An arginine in a proline-rich loop marked the site on the target, an LppP/LprE family lipoprotein from Tsukamurella, against which an antibody Fv was designed. Every structure and binding outcome described here was predicted by computation, and none was measured.

Target sequence: MGGSVDCTLNWVALGIHGTVSSPRQVLLFDHRKFAGTPTKKANAYTSVVGSSGPGQITVRFKWLAPSDPNAAPSGRADVRFQLMPQSPPRPLDPIPAPVAD

Starting Fv: VH: EVQLQESGPSLVKPSQTLSLTCSVTGDSITSNFWSWIRKFPGNKLEYMGYIYYTGYIYYHPSLKSRISITRDTSKNQYYLQLNSVTTEDTATYYCASDFGGVWGAGTTVTVSS VL: DIVLTQSPATLSVTPGDSVSLSCRASQSVMNILHWYQQKSHESPRLLIKYASTRASGIPSRFSGSGSGTDFTLSINSVETEDFGMYFCQQQYNEPFTFGGGTKLEIK

Predicted complex (target, then binder):
């Protein structure tokens, strides 16, 4: 668990099963109030890697390219999420198609 | 490359509904934010609202009672509907992709009797 | 609503001059401030995103700086194709808003 540098956008990561390819989801909070998730579906390999400013966290997505082994996804993108006053946290970078839904 | 093109009527009578279509090529509307923006005479721009790829929709508060933004993912199109128009809705209407900063060419809509 | 105030309203220059355009926000928008150019009869063109990152294909004579409430678009050695309107936009707090624009015109 963790939060943005000003502790306003906070997160908890949840794993469903203990394998490297098991779905994960990040729960996002406006302070202590549930505010949503970075993507609709849970995605394997998802992690939070930091905060680059107030109300902002960076989520790292990874995905399997064709022929990748489960332990070595070659797809990767970092997407910043910004706390919004009346809307779900907004991505500031495009969410890659393989992890969107 | 991403391209957006607005289509719809150029003249609408007061109290009618303005309906516009944005056709998107080069990207899927199931990713990104897809917005409607209008430019009034005198160069004032207003961000009207967006539809996010998850289906989440935002509307400008001043328009909330009469605006609708919808999409058809099979046609890769999204739509603006603005009810009960007045002459103050006369503007050039743009559709836009928020992340790429790509706007359509714009369509001028005049509201007049 | 966050108000963006652009100054000057009009800037008359000779090609080759260097200029700065100002955008001030009524409250902090962090760095979530974008700059657009719009020429007559064209759609807006994104120049700078997130205060300082040039959009793809934008010449290096365009640069942006600032954070919080005070932002600057700089054009080093204005070219004849640069004349037109310049708008700033914030996407930090809804409703997203635009500045009133600065017209860059030939002297």

Heavy- and light-chain residues carry the prefixes H: and L:, and target residues carry none. Numbering is sequential along each chain and follows no antibody scheme.

In the starting design, which served as the first lead, the arginine, R90, formed a salt bridge with H:D98. H:F33, H:F99 and L:Y50 lined the stretch from R90 to P94. CDR-H2 reached K40 on another loop, and CDR-L3 lay along M84 to S87.

## Mutant 1: CDR-H1, L1 and L3

The combination of H:N32G, L:M30I and L:E94Q scored far below the starting design. L:M30 had packed against P54, while L:E94 had touched M84 and hydrogen-bonded to S87. H:N32 had no stable target contact, although glycine could have loosened the loop carrying H:F33. The mutant had no reliable pose, leaving the cause open.

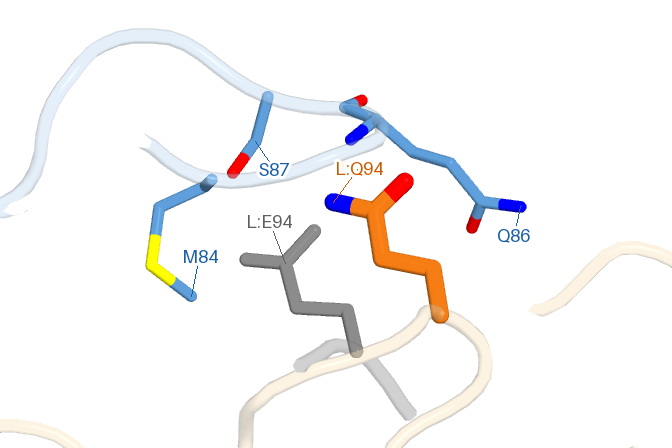
L:E94Q is shown near M84, Q86 and S87, with the old side chain in gray, the new one in orange and target residues in blue. The close-ups each come from a single predicted structure, whose polar contacts are dashed; the text goes by what most predictions agree on, which may be fewer bonds.

## Mutant 2: CDR-H1 and H2

H:F33D with H:Y53S was expected to hurt binding severely. H:F33 had rested on R90 and P91, and H:Y53 on I95 and A100. No dependable pose emerged, plausibly because small polar side chains could not cover these largely nonpolar surfaces.

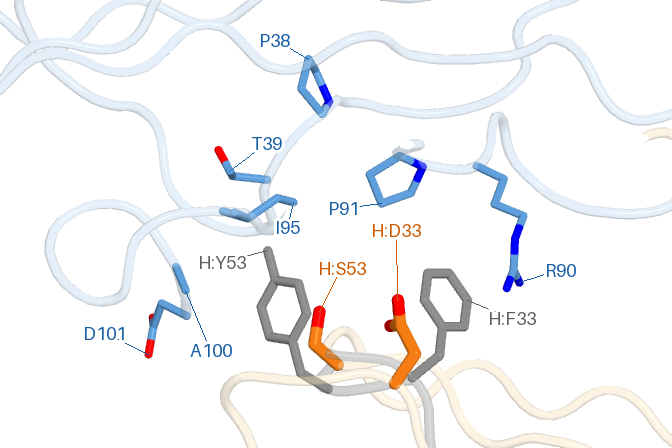
H:Y53S and H:F33D are overlaid on the earlier pose, near R90, P91, I95 and A100.

## Mutant 3: CDR-H2 and H3

Pairing H:Y53R with H:D98P gave a much weaker predicted binder, with no settled pose. Proline removed the charge that had paired with R90 and restricted the CDR-H3 backbone, while arginine put a charge where a ring had met I95 and A100. Either could have been responsible.

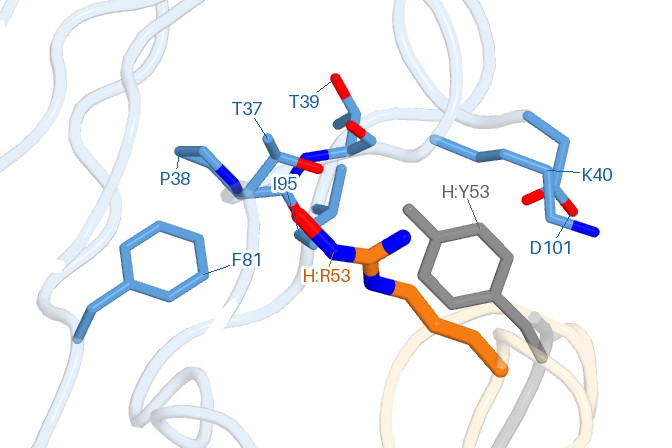
H:Y53R is shown with T37 to K40, F81 and I95.

## Mutant 4: CDR-H2

The mutant carrying H:T54Y and H:Y56M scored above the starting design and became the current lead. H:Y54 still packed against K40, though without the threonine's backbone hydrogen bond. H:M56 kept contact with P88 but not S87.

Elsewhere, H:Y53 traded I95 for T39, L:Y92 reached P85 and L:N93 hydrogen-bonded to Q86, while L:E94 lost its bond to S87 and L:F96 left M84. The gain may have reflected this wider resettling and could not be assigned to either mutation.

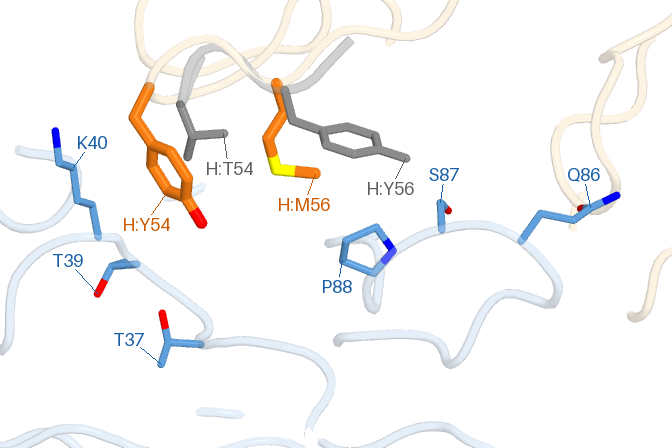
H:T54Y and H:Y56M are shown with T39, K40, S87 and P88.

## Mutant 5: CDR-H3 and L1

H:F99V and L:M30K together were expected to hurt. The H:F99 ring had spanned P91 to P94, whereas valine only grazed P91 and D93, probably being too short for that surface. L:K30 lost the methionine's marginal contacts with P54 and Q82. L:F96 settled against R90, but L:N93 and L:E94 both let go of Q86.

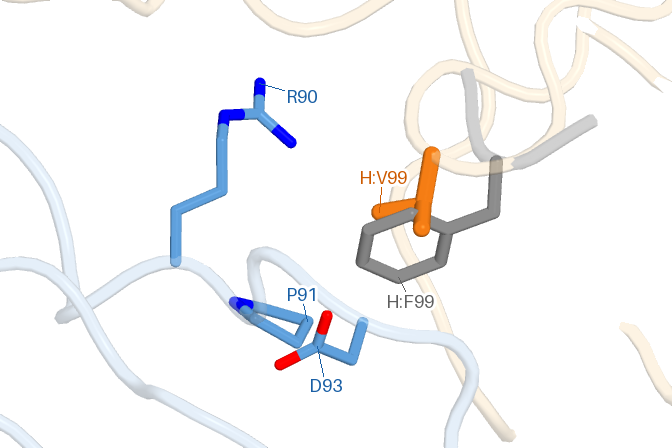
H:F99V is shown near R90, P91 and D93, with the old binder overlaid on the new pose.

## Mutant 6: CDR-H3 and L3

With H:F99Y and L:N93S, the design scored below the current lead. Tyrosine preserved the packing along P91 to P94 and added a hydrogen bond to the P91 backbone. Serine kept the bond to Q86 but lost P85, and L:E94 no longer packed against Q86. Thinner CDR-L3 packing, or the cost of burying a hydroxyl, may have outweighed the new bond.

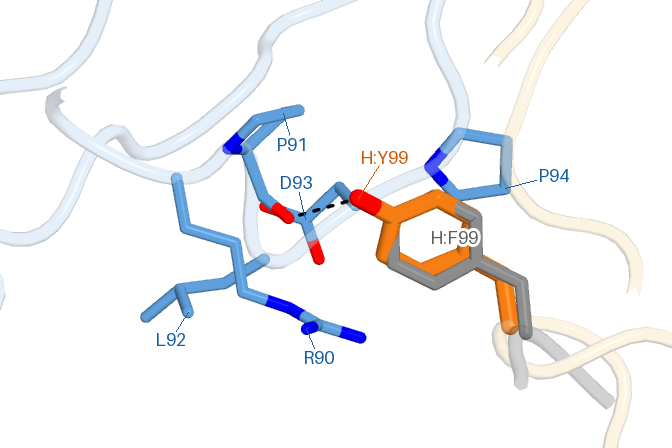
H:F99Y is shown against R90 to P94.

## Mutant 7: CDR-H2 and H3

A much weaker binder was predicted for H:Y53R combined with H:F99L, and its placement was uncertain. In the current lead, H:Y53 touched T39, K40 and A100 and hydrogen-bonded to the K40 backbone. Arginine might have been repelled by that lysine, while leucine offered P91 to P94 no flat ring.

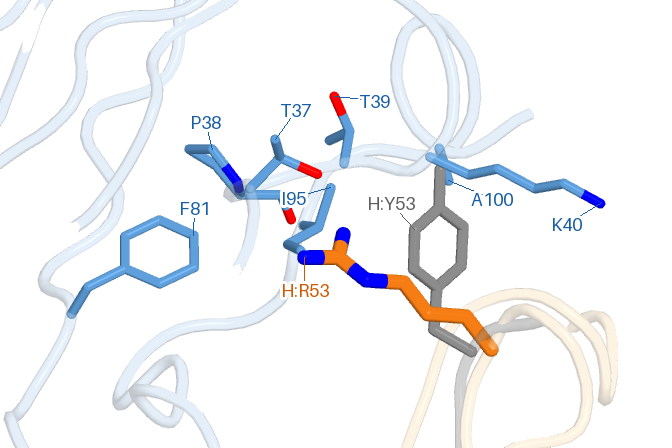
H:Y53R is overlaid on the earlier pose, beside T39, K40 and A100.

## Mutant 8: CDR-H2

H:Y52N plus H:Y54L scored below the current lead. H:N52 gave up the tyrosine's contact with P91, whereas H:L54 packed against T39 and K40 and made a backbone hydrogen bond to K40. H:Y53 moved from T39 and A100 to P91, I95 and the P38 backbone, and L:E94 lost its packing on Q86. These mixed changes did not clearly explain the decline.

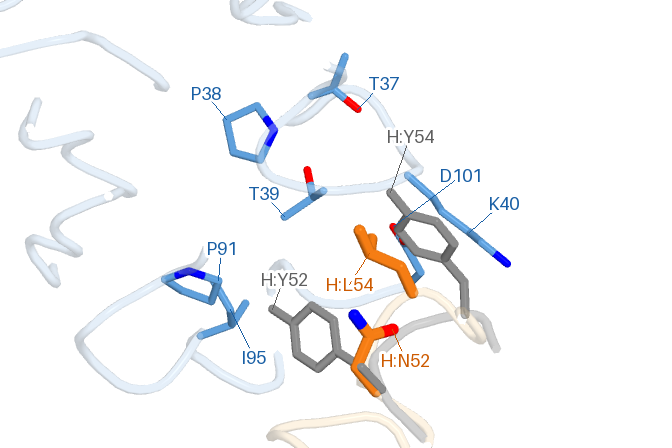
H:Y54L and H:Y52N are shown with T39, K40 and P91.

## Mutant 9: CDR-H2, H3 and L1

Introducing H:Y53W, H:F99L and L:I32F was expected to hurt greatly, and no credible complex was obtained. Larger rings replaced H:Y53 beside T39 and K40 and L:I32 beside Q82 and L92, while the ring over P91 to P94 was removed. Crowding and lost packing were both possible causes.

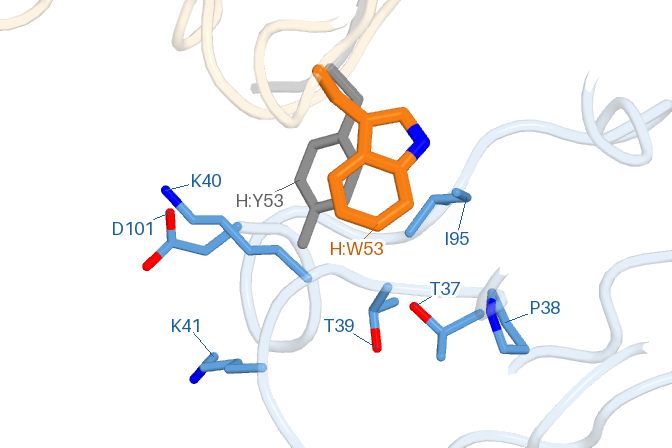
H:Y53W is shown with T37 to K41 and I95.

## Mutant 10: CDR-H3 and L3

H:F99M and L:N93R left the design far below the current lead, without a trustworthy pose. Flexible methionine may have matched P91 to P94 less well than a rigid ring. Arginine brought length and charge to a position where asparagine had fitted against P85 and Q86.

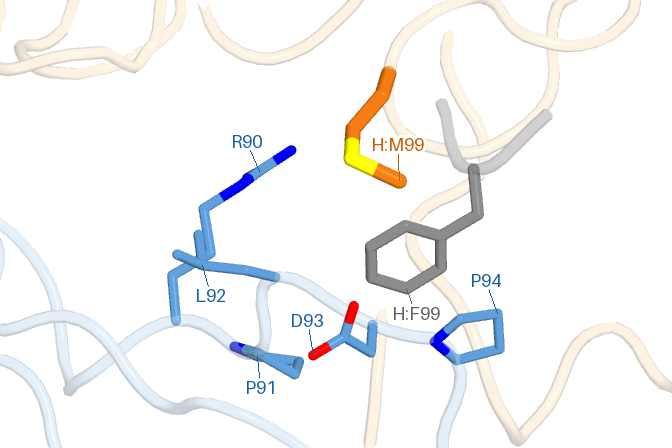
H:F99M is overlaid on the earlier pose, along R90 to P94.

## Mutant 11: CDR-H2 and L3

The set H:Y52D, L:N93Y and L:F96L yielded a stronger predicted binder, which became the current lead. L:Y93 lost the hydrogen bond to Q86 but stayed on P85, a proline well suited to aromatic packing. Neither H:D52 nor L:L96 held a steady contact, so their predecessors' contacts with P91 and, faintly, R90 appeared dispensable.

H:Y53 left A100, packed against P91 and I95, and hydrogen-bonded to the P38 backbone. A similar shift had occurred in mutant 8, suggesting that a smaller residue at H:52 made room for it, but that the shift alone did not ensure a gain.

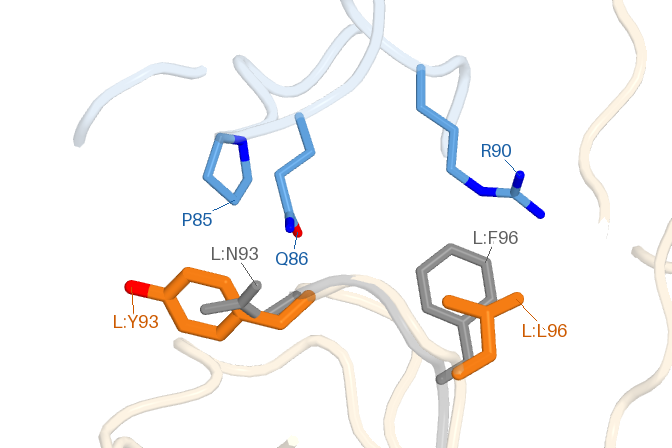
L:N93Y and L:F96L are shown with P85, Q86 and R90.

## Mutant 12: CDR-H1 and L1

Together, H:F33I and L:I32V scored far below the current lead and gave no reliable pose. Both preserved hydrophobic character, but the first removed the ring from R90 and P91 and the second shortened the side chain touching L92. Hydrophobicity without matching shape was apparently insufficient.

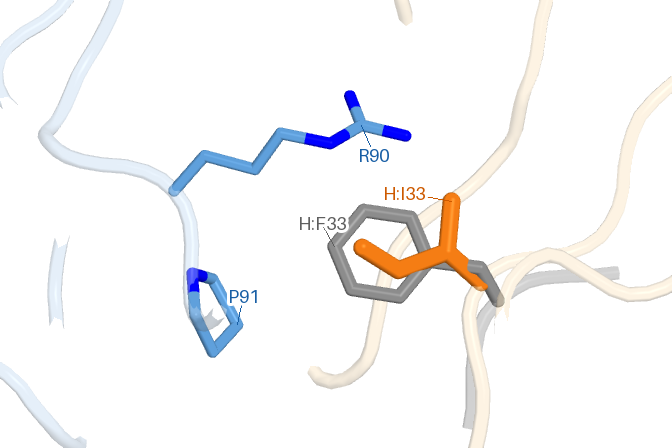
H:F33I is shown beside R90 and P91.

## Mutant 13: CDR-L1 and L3

L:M30I with L:E94Q was expected to help, and both mutations were carried forward. L:I30 packed against Q82, which methionine had only brushed. L:Q94 retained the glutamate's backbone hydrogen bond and packing with Q86, while shedding a charge that had no salt-bridge partner on the target.

Both mutations had appeared in mutant 1. This cast suspicion on H:N32G for that earlier loss, although the surrounding sequence had since changed.

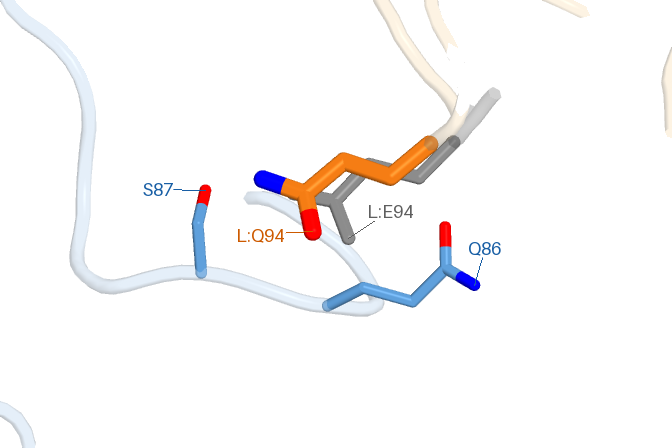
L:E94Q is shown beside Q86 and S87.

## Mutant 14: CDR-H1, H2 and H3

The triple mutant H:F33A, H:Y54E and H:D98E was expected to be a far weaker binder, and its pose was unresolved. Alanine stripped the ring from R90 and P91. H:E54 replaced a tyrosine that by then packed along P38 to K40 and hydrogen-bonded to T37 and, through the backbone, K40. H:E98 kept its charge, but its extra length may have misaligned the R90 salt bridge.

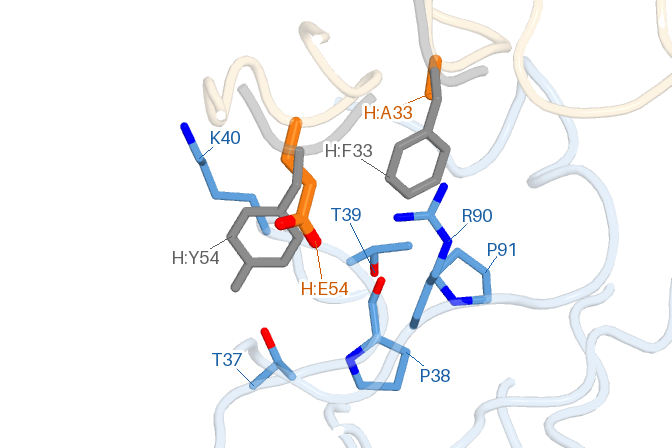
H:Y54E and H:F33A are overlaid on the earlier pose, with T37 to K40, R90 and P91.

## Mutant 15: CDR-H3 and L3

A large drop below the current lead followed H:F99W and L:Y92R, with no convincing pose. Tryptophan may have been too bulky for the surface from P91 to P94. Arginine, meanwhile, placed a charge where L:Y92 had covered the nonpolar M84 and P85.

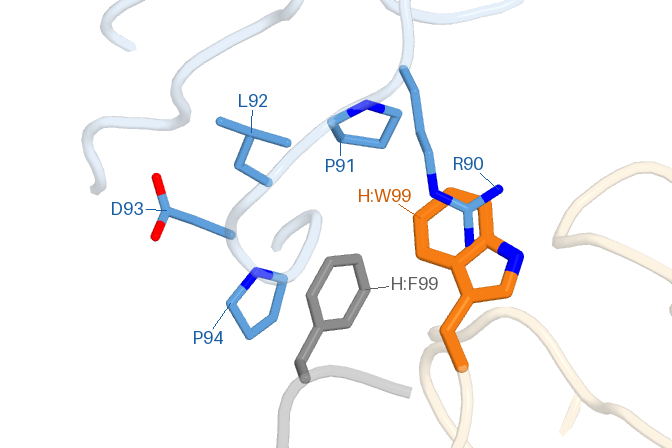
H:F99W is overlaid on the earlier pose, along R90 to P94.

## Mutant 16: CDR-H2 and L3

H:Y54T and L:Y93D were expected to hurt substantially, and the mutant could not be placed with confidence. They removed the rings lying against P38 to K40 and against P85. Threonine at H:54 had supported a pose in the starting design, so the loss may have come from aspartate beside P85 or from a newly acquired reliance on H:Y54.

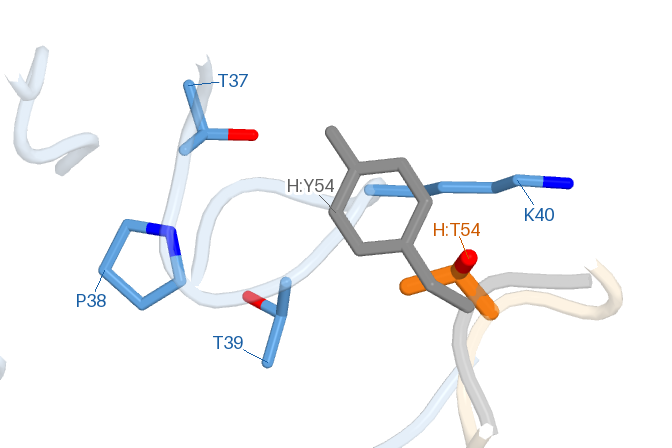
H:Y54T is shown with T37 to K40.

## The final design and the target's preferences

Mutant 13 was the best design overall and scored far above the start, with a confidently predicted interface. It carried H:Y52D, H:T54Y, H:Y56M, L:M30I, L:N93Y, L:E94Q and L:F96L.

Final Fv: VH: EVQLQESGPSLVKPSQTLSLTCSVTGDSITSNFWSWIRKFPGNKLEYMGYIDYYGMIYYHPSLKSRISITRDTSKNQYYLQLNSVTTEDTATYYCASDFGGVWGAGTTVTVSS VL: DIVLTQSPATLSVTPGDSVSLSCRASQSVINILHWYQQKSHESPRLLIKYASTRASGIPSRFSGSGSGTDFTLSINSVETEDFGMYFCQQQYYQPLTFGGGTKLEIK

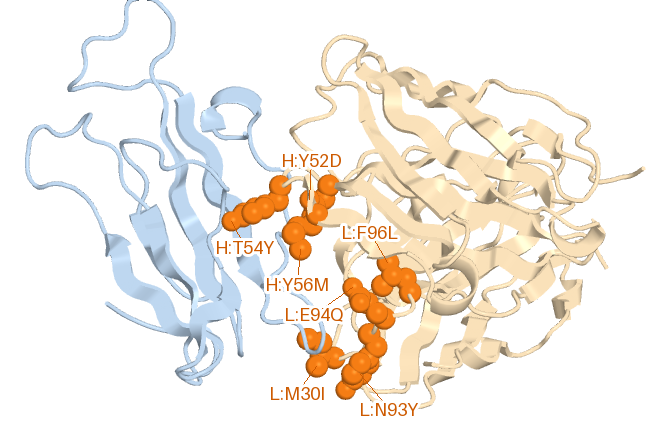
The final complex is shown with the target in pale blue, the binder in pale orange and side chains that differ from the start as orange spheres.

Because mutations were always tested in groups, preferences at single positions remained inferences. Along R90 to P94, the predictions favored phenylalanine at H:33 and H:99 and aspartate at H:98 to pair with R90. L:Q91 also packed against R90, and L:Y50 against L92, whose backbone it hydrogen-bonded.

On either side, they favored tyrosines: H:Y53 bridging P38, P91 and I95, H:Y54 covering T37 to K40, and L:Y92 and L:Y93 over M84 and P85. Isoleucine at L:30 suited Q82, and neutral glutamine at L:94 suited Q86. H:52, H:56 and L:96 tolerated non-aromatic residues.

The predictions disfavored every mutant that replaced H:F33, H:Y53, H:D98, H:F99 or L:I32, even conservatively, and every one that put a charge at H:54, L:30, L:92 or L:93. Overall, they favored closely fitted aromatic rings on the target's prolines, arranged around the salt bridge to R90.